Interviewer: The target is a transcriptional regulator, or possibly one domain of it: MSIEPAKYRAPALDKGLDILELLARQAQPMSMGAISQGIGRSRGEIFRMLQVLEERGYLTRDGEGDYVLTNRLFMLGMQQPQVQTITDAALPVMRRLADAIFQPCHLVAPSGDQIVVIAQMDVPSDLGLVVRPGHRRPLAHSTSGLVLFAFQQPEVQTRWLEQLDASDVPYNRAQFLRDAEQTRQAGYAMHASEAVVGVVDLTAPILQRGSATYTLTVPFIERRPELVGPQAALSALRAATAEISAGLH

The starting design is a 67-residue minibinder: MVRKLGDKWTMEVVEQTATKAILRITDPYGDPAYLTVRYEENGDEVIEELIEQFEEAIREHDERVRQ

A model of the two together, with the target as the first chain:
């Protein structure tokens, strides 16, 4: 048995990214000691990373000397043209969809072997499932992931399967592939949520040049009295994704 | 209070006011999801009825899978 060498590793970069991600999840100021404990590294190991992140403007200190994220990460995200393009095209359509069907909806992007929610629309209704922007889930365990995969070119599907197979998250590969083919033929997925029992995920792709770059999901919950049924919600969802897709070219 | 729902899920009321509750739902794979429940009165009863609906859905799902 050989130990694979740590080729191309940059431990200082790994530590810096871990710090940023921890602070983003905690959403509150943290001392060096709390950061040290949160990422499992000694204070000595992270001190220089904290200095660099503060010097480069990613962190600052509050009045008690605790570290807090700045708006620099937000600015980097907003400078990406694709983020501006999709949000401009999608948000107004998502608002109209959610209001018309009395259910929330959320916009999903792929991220390696996971999916990530990049926007959501809530409604002021009696009952609704909300997933926050930044919410992540394994691609193989989400209806959005299934739809994203189903609408990729075969070469891309092969690469995604390699990522899923290398992941520590087990999945039923044969069933996933069968579901993907059914999804491709139907043009959408309507599946019981693996994340929340009692929710049916209605998911349709947002297509650019024939491939899914995003999905839109309605986490459908049956209402009493029923205002819009699941088939009508699905039809509205598919019209919404077609409108968004047309706006993206 | 954290309640287990079947083998995989947990549910916790993380906010409750006279007109609204927020429930955090977790499973072993993903980040938590949040369910918002709004009501005019009797919030405890509304929340309990919702939990019972989820528990029934789990029992029905488990019975189908065991077939």
């Amino acid at each position: 048995m050989s130990i694979e060498p740590a080729k191309y590793r940059a431990p200082a970069l790994d530590k810096g990214l871990d710090i940023l991600e921890l602070l983003a999840r905690q959403a509150q100021p943290m001392s060096m000691g709390a950061i040290s404990q949160g990422i499992g590294r000694s204070r000595g190991e992270i001190f220089r990373m904290l200095q660099v992140l503060e010097e480069r403007g990613y962190l600052t200190r509050d009045g008690e000397g605790d570290y807090v994220l700045t708006n620099r990460l937000f600015m980097l995200g907003m400078q990406q043209p694709q983020v501006q393009t999709i949000t401009d095209a999608a948000l107004p359509v998502m608002r109209r969809l959610a209001d018309a069907i009395f259910q929330p909806c959320h916009l999903v992007a792929p991220s390696g072997d996971q999916i990530v929610v990049i926007a959501q629309m809530d409604v002021p209704s009696d009952l609704g499932l909300v997933v926050r922007p930044g919410h992540r889930r394994p691609l193989a365990h989400s209806t959005s992931g299934l739809v994203l995969f189903a609408f990729q070119q075969p070469e891309v599907q092969t690469r995604w399967l390699e990522q899923l197979d290398a992941s520590d998250v087990p999945y039923n590969r044969a069933q996933f592939l069968r579901d993907a083919e059914q999804t491709r033929q139907a043009g959408y997925a309507m599946h019981a949520s693996e994340a929340v029992v009692g929710v049916v995920d209605l998911t349709a792709p947002i297509l650019q040049r024939g491939s899914a770059t995003y999905t839109l999901t309605v986490p459908f919950i049956e209402r009493r009295p029923e205002l819009v049924g699941p088939q009508a919600a699905l039809s509205a969802l598919r019209a919404a994704t077609a409108e968004i897709s047309a706006g993206l070219h | 209070m954290v309640r287990k729902l079947g083998d995989k899920w947990t549910m916790e009321v993380v906010e409750q006011t006279a007109t609204k509750a927020i429930l955090r739902i977790t499973d072993p794979y993903g980040d938590p999801a949040y369910l918002t429940v709004r009501y005019e009165e009797n919030g405890d009863e509304v929340i309990e009825e919702l939990i019972e609906q989820f528990e029934e859905a789990i029992r029905e799902h488990d019975e189908r899978v065991r077939q």

Where do they meet?

Designer: The binder's fourth strand pairs with the target backbone at D126, G128 and V130. Around that seam, binder L35 and L50 rest against target L127, while binder W9, I25, F54 and I58 gather around the target loop containing V196 and V197. Binder D27, D31 and P32 meet target H135 through R137. All structures and effects here come from computation, not from experimental measurement.

Interviewer: Each variant is compared with the parent sequence, meaning the best design so far. What does the swap D27E do?

Designer: Predicted binding is essentially unchanged, so D27 stays. On the binder's third strand, either acid forms a salt bridge with target R137. The longer glutamate also reaches target A195, but binder W9 loses its hydrogen bond to the target's E194 backbone, and such small shifts may cancel.

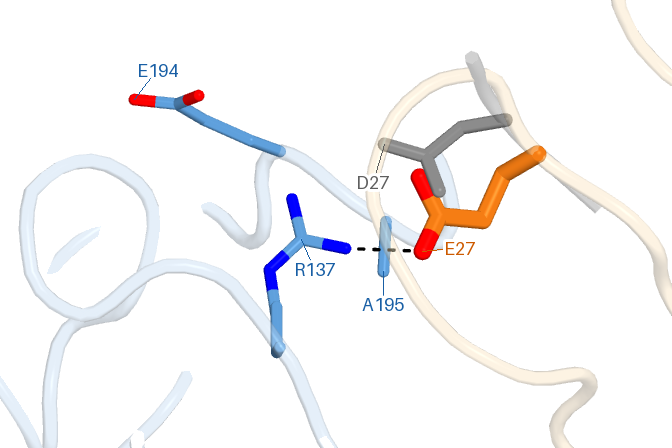
Binder D27E, with the old side chain gray, the new one orange, and target R137, E194 and A195 blue. Each close-up shows one of several predicted models, with close polar atoms joined by dashes; the text goes by what most predictions agree on, which may be fewer bonds.

Interviewer: What about D31Y?

Designer: Predicted affinity decreases sharply. Binder D31, on the fourth strand, touches target H135 and hydrogen-bonds to the backbone of target R136. With tyrosine, the binder cannot be placed reliably. A bulky ring may fit poorly where a short acid approaches the backbone.

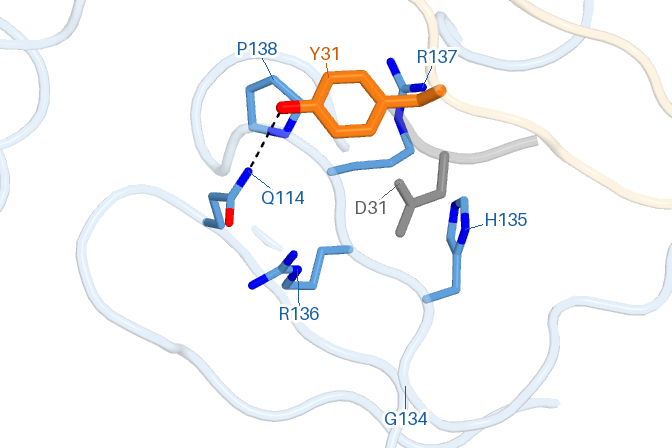
Binder D31Y beside target H135, R136 and R137.

Interviewer: And D31Q?

Designer: Predicted binding is reduced, and the bound arrangement is again uncertain. Glutamine can form hydrogen bonds but, like tyrosine, is longer than aspartate and uncharged. Either length or charge could matter, and the parent sequence keeps D31.

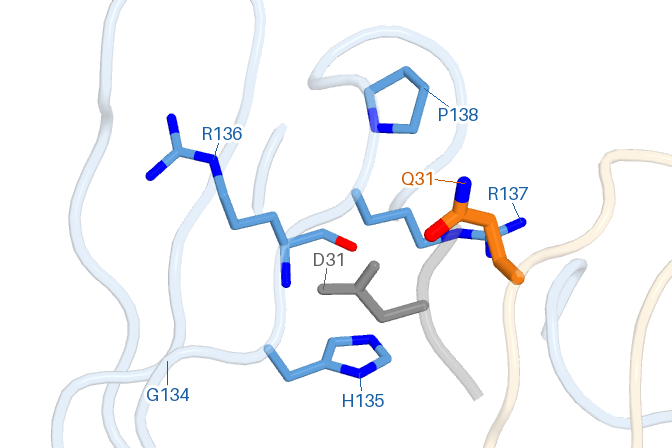
Binder D31Q, laid onto the parent's pose, near target H135, R136 and R137.

Interviewer: How does F54V fare, in the binder's helix?

Designer: It is expected to hurt. The phenylalanine ring lies against target V197 and G198. Valine is probably too short to cover that surface, although there is no dependable structure of this variant to check.

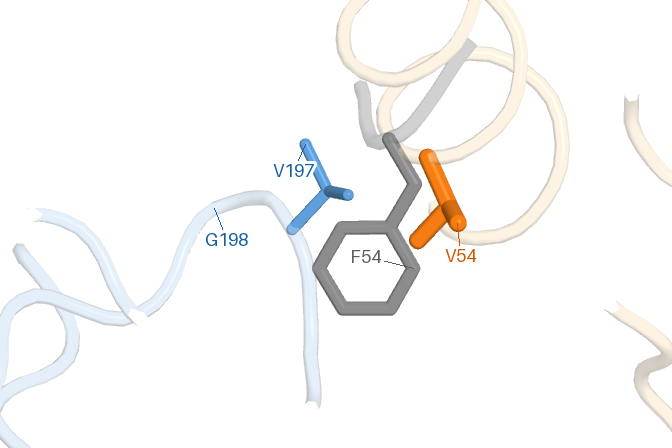
Binder F54V opposite target V197 and G198.

Interviewer: What happens with D27P?

Designer: This swap is predicted to impair binding. Proline removes the charge that pairs with target R137, and its constrained backbone often disrupts strands. Glutamate does neither, which could explain the difference, but the proline variant's contacts remain uncertain.

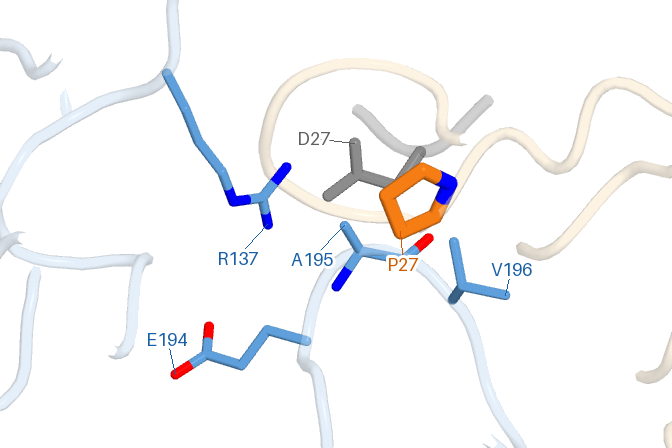
Binder D27P, superimposed on the parent's pose, with target R137 and E194 through V196.

Interviewer: And F54I?

Designer: Predicted binding is greatly reduced, with no trustworthy placement of the binder. Isoleucine and valine are both hydrophobic, yet neither replaces the ring against target V197 and G198. That suggests a need for a broad, flat side chain, and F54 stays.

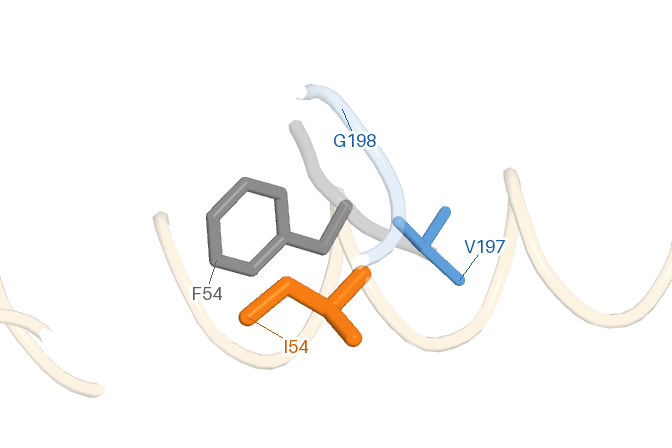
Binder F54I next to target V197 and G198.

Interviewer: What does P32E do?

Designer: Predicted affinity decreases steeply. Binder P32, on the fourth strand, hydrogen-bonds through its backbone to target H135. No clear bound arrangement emerges with glutamate. Proline's rigidity may hold this stretch in position, and it is retained.

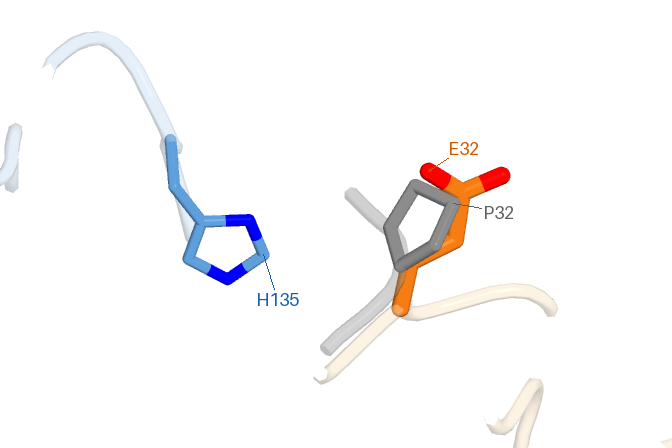
Binder P32E beside target H135.

Interviewer: How about T36R, on the same strand?

Designer: Predicted affinity increases greatly, and this variant becomes the parent sequence. Threonine offers only backbone pairing with target G128. Arginine keeps that, forms a salt bridge with target D122, and hydrogen-bonds to the target's S125 side chain and V123 and S125 backbones. Its long reach and positive, hydrogen-donating tip appear well suited to this oxygen-rich loop.

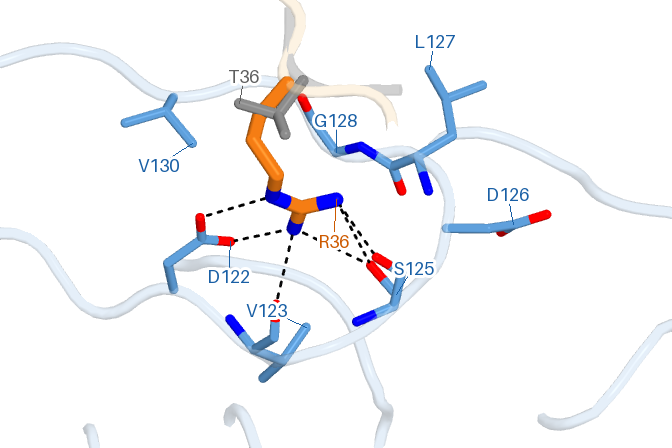
Binder T36R with target D122, V123, S125 and G128.

Interviewer: What is the effect of Y34W?

Designer: Predicted binding is reduced, so Y34 stays. Both residues pair with the backbone of target V130 and lean on target R132. Tryptophan adds packing against V130, but binder D27 and D31 lose packing against target A195 and R136, respectively. The larger ring may nudge its neighbors out of position.

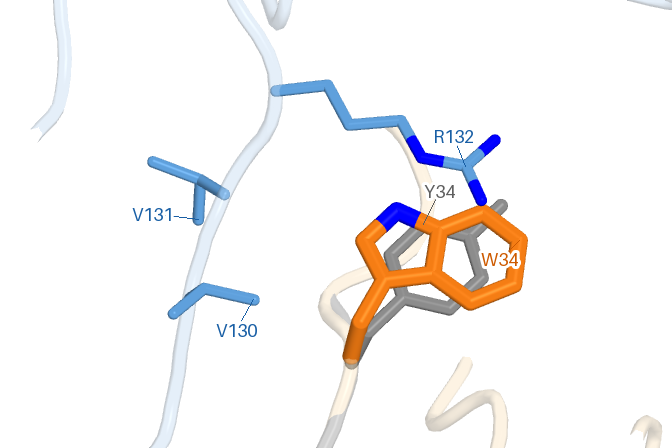
Binder Y34W near target V130, V131 and R132.

Interviewer: What about I25M, Y34D and L50V together?

Designer: The combination is expected to help, and all three swaps carry forward. On the third strand, methionine touches target V196 as isoleucine does, and in the helix, valine preserves the contact with target L127. Aspartate keeps the strand pairing while trading contact with target R132 for V130. Elsewhere, binder R38 gains a salt bridge to target D122 and binder Q53 bonds to the target's E222 backbone, though binder D27 loses its salt bridge. This variant alone cannot assign the credit.

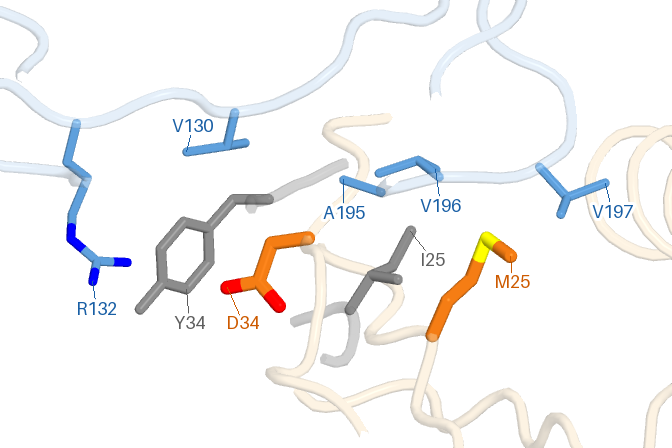
Binder Y34D and I25M with target V130, R132 and V196.

Interviewer: What if D34Y then restores the tyrosine?

Designer: Predicted binding is about unchanged, and the parent sequence keeps D34. Either residue pairs with and rests against target V130. The preceding gain therefore seems to come from I25M, L50V or both.

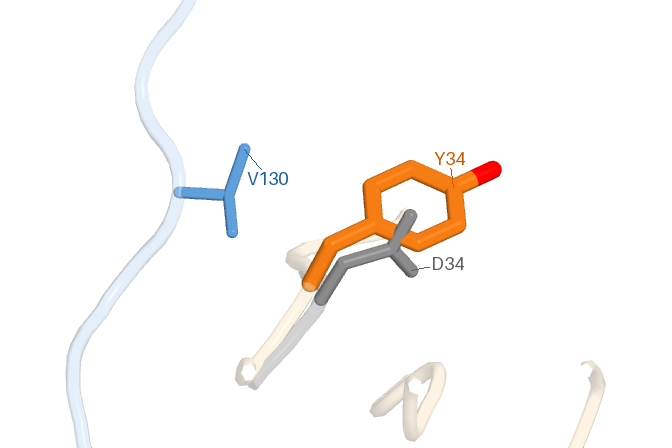
Binder D34Y beside target V130.

Interviewer: And I58G, in the helix?

Designer: Predicted binding is improved, making this the parent sequence. Isoleucine presses against target V197, whereas glycine hardly reaches it. Binder L5 now meets that valine, binder W9 bonds to the target's E194 backbone, and binder D27 regains its salt bridge with target R137. Although glycine usually destabilizes helices, removing bulk here may let the target loop settle against the binder's sheet.

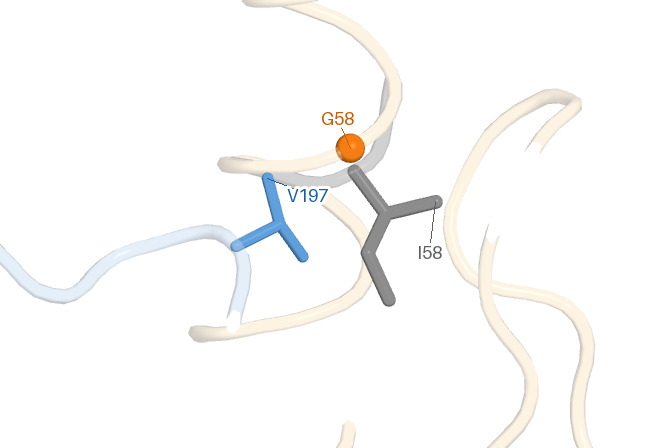
Binder I58G opposite target V197.

Interviewer: How does D34Y fare in this background?

Designer: Here predicted affinity increases, and Y34 is carried forward. The backbone bond to target V130 persists, while the links just regained with target E194 and R137 disappear, so the contacts do not explain the gain. The same swap can evidently fare differently in different parent sequences.

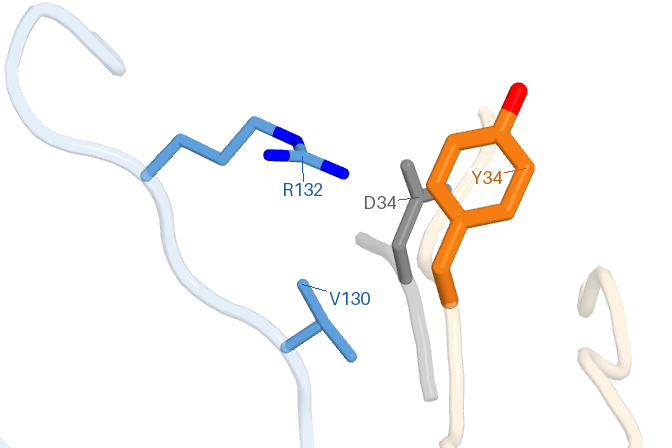
Binder D34Y with target V130 and R132.

Interviewer: What do Y34I, R36Y and V37R do together?

Designer: They are predicted to impair binding, and none is kept. Along the fourth strand, isoleucine adds contact with target V130, and R37 lies against target D126 and L127, which valine only grazes. Y36 hydrogen-bonds to target D122, V123 and S125 but cannot form arginine's salt bridge. The binder's helix also loses contacts with target L127, I221 and E222. The missing salt bridge or the helix changes could contribute, but no swap is isolated.

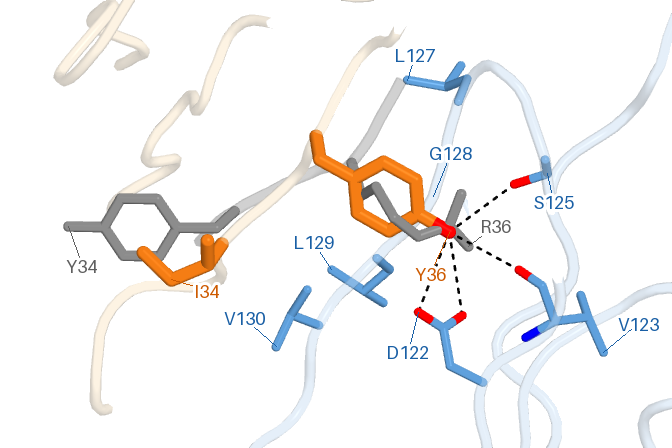
Binder R36Y and Y34I with target D122, S125, G128 and V130.

Interviewer: And G58W?

Designer: Predicted affinity decreases, so glycine stays. Tryptophan makes the contact with target V197 that glycine nearly lacks, but binder L5 and W9 both lose their hold on that valine. As with isoleucine, bulk here seems to compete with other packing.

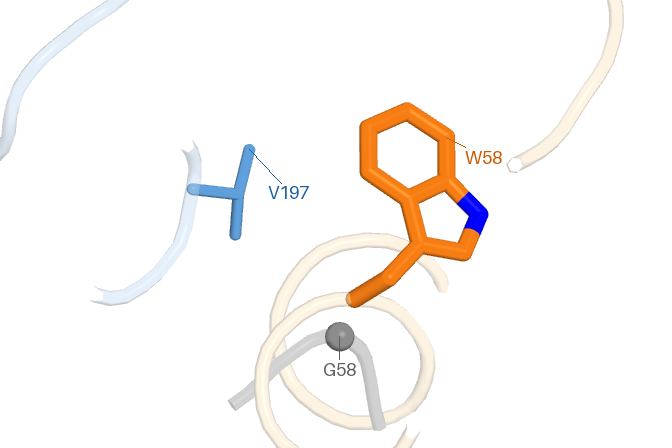
Binder G58W next to target V197.

Interviewer: Which design ranks best overall?

Designer: It carries I25M, T36R, L50V and I58G, with a confidently modelled interface and predicted binding greatly improved over the start: MVRKLGDKWTMEVVEQTATKAILRMTDPYGDPAYLRVRYEENGDEVIEEVIEQFEEAGREHDERVRQ

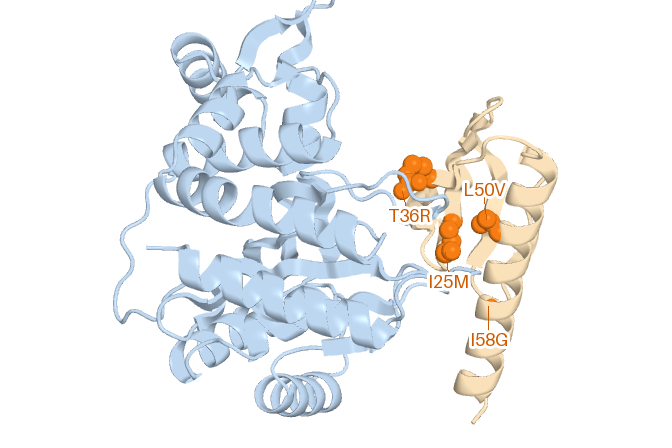
The final complex, with the target pale blue, the binder pale orange, and side chains that differ from the start as orange spheres.

Interviewer: What does this target want from a binder?

Designer: The predictions favor a strand whose positions 34, 36 and 38 pair with the target backbone at V130, G128 and D126. Arginine at binder position 36 gives the clearest gain, and together with binder R38 it engages the target loop around D122. Hydrophobic side chains cover the neighboring surface: binder L35 and V50 meet target L127, while binder L5, W9, M25 and the aromatic F54 surround target V197, with glycine at 58 apparently leaving them room.

On the binder, the predictions also favor keeping an acid at 27, aspartate at 31 and proline at 32, although those preferences come from the starting background. Tyrosine is the safest choice at 34. They disfavor proline at 27, valine or isoleucine at 54, tryptophan at 34 and bulk at 58, where an added local contact can come at the cost of others.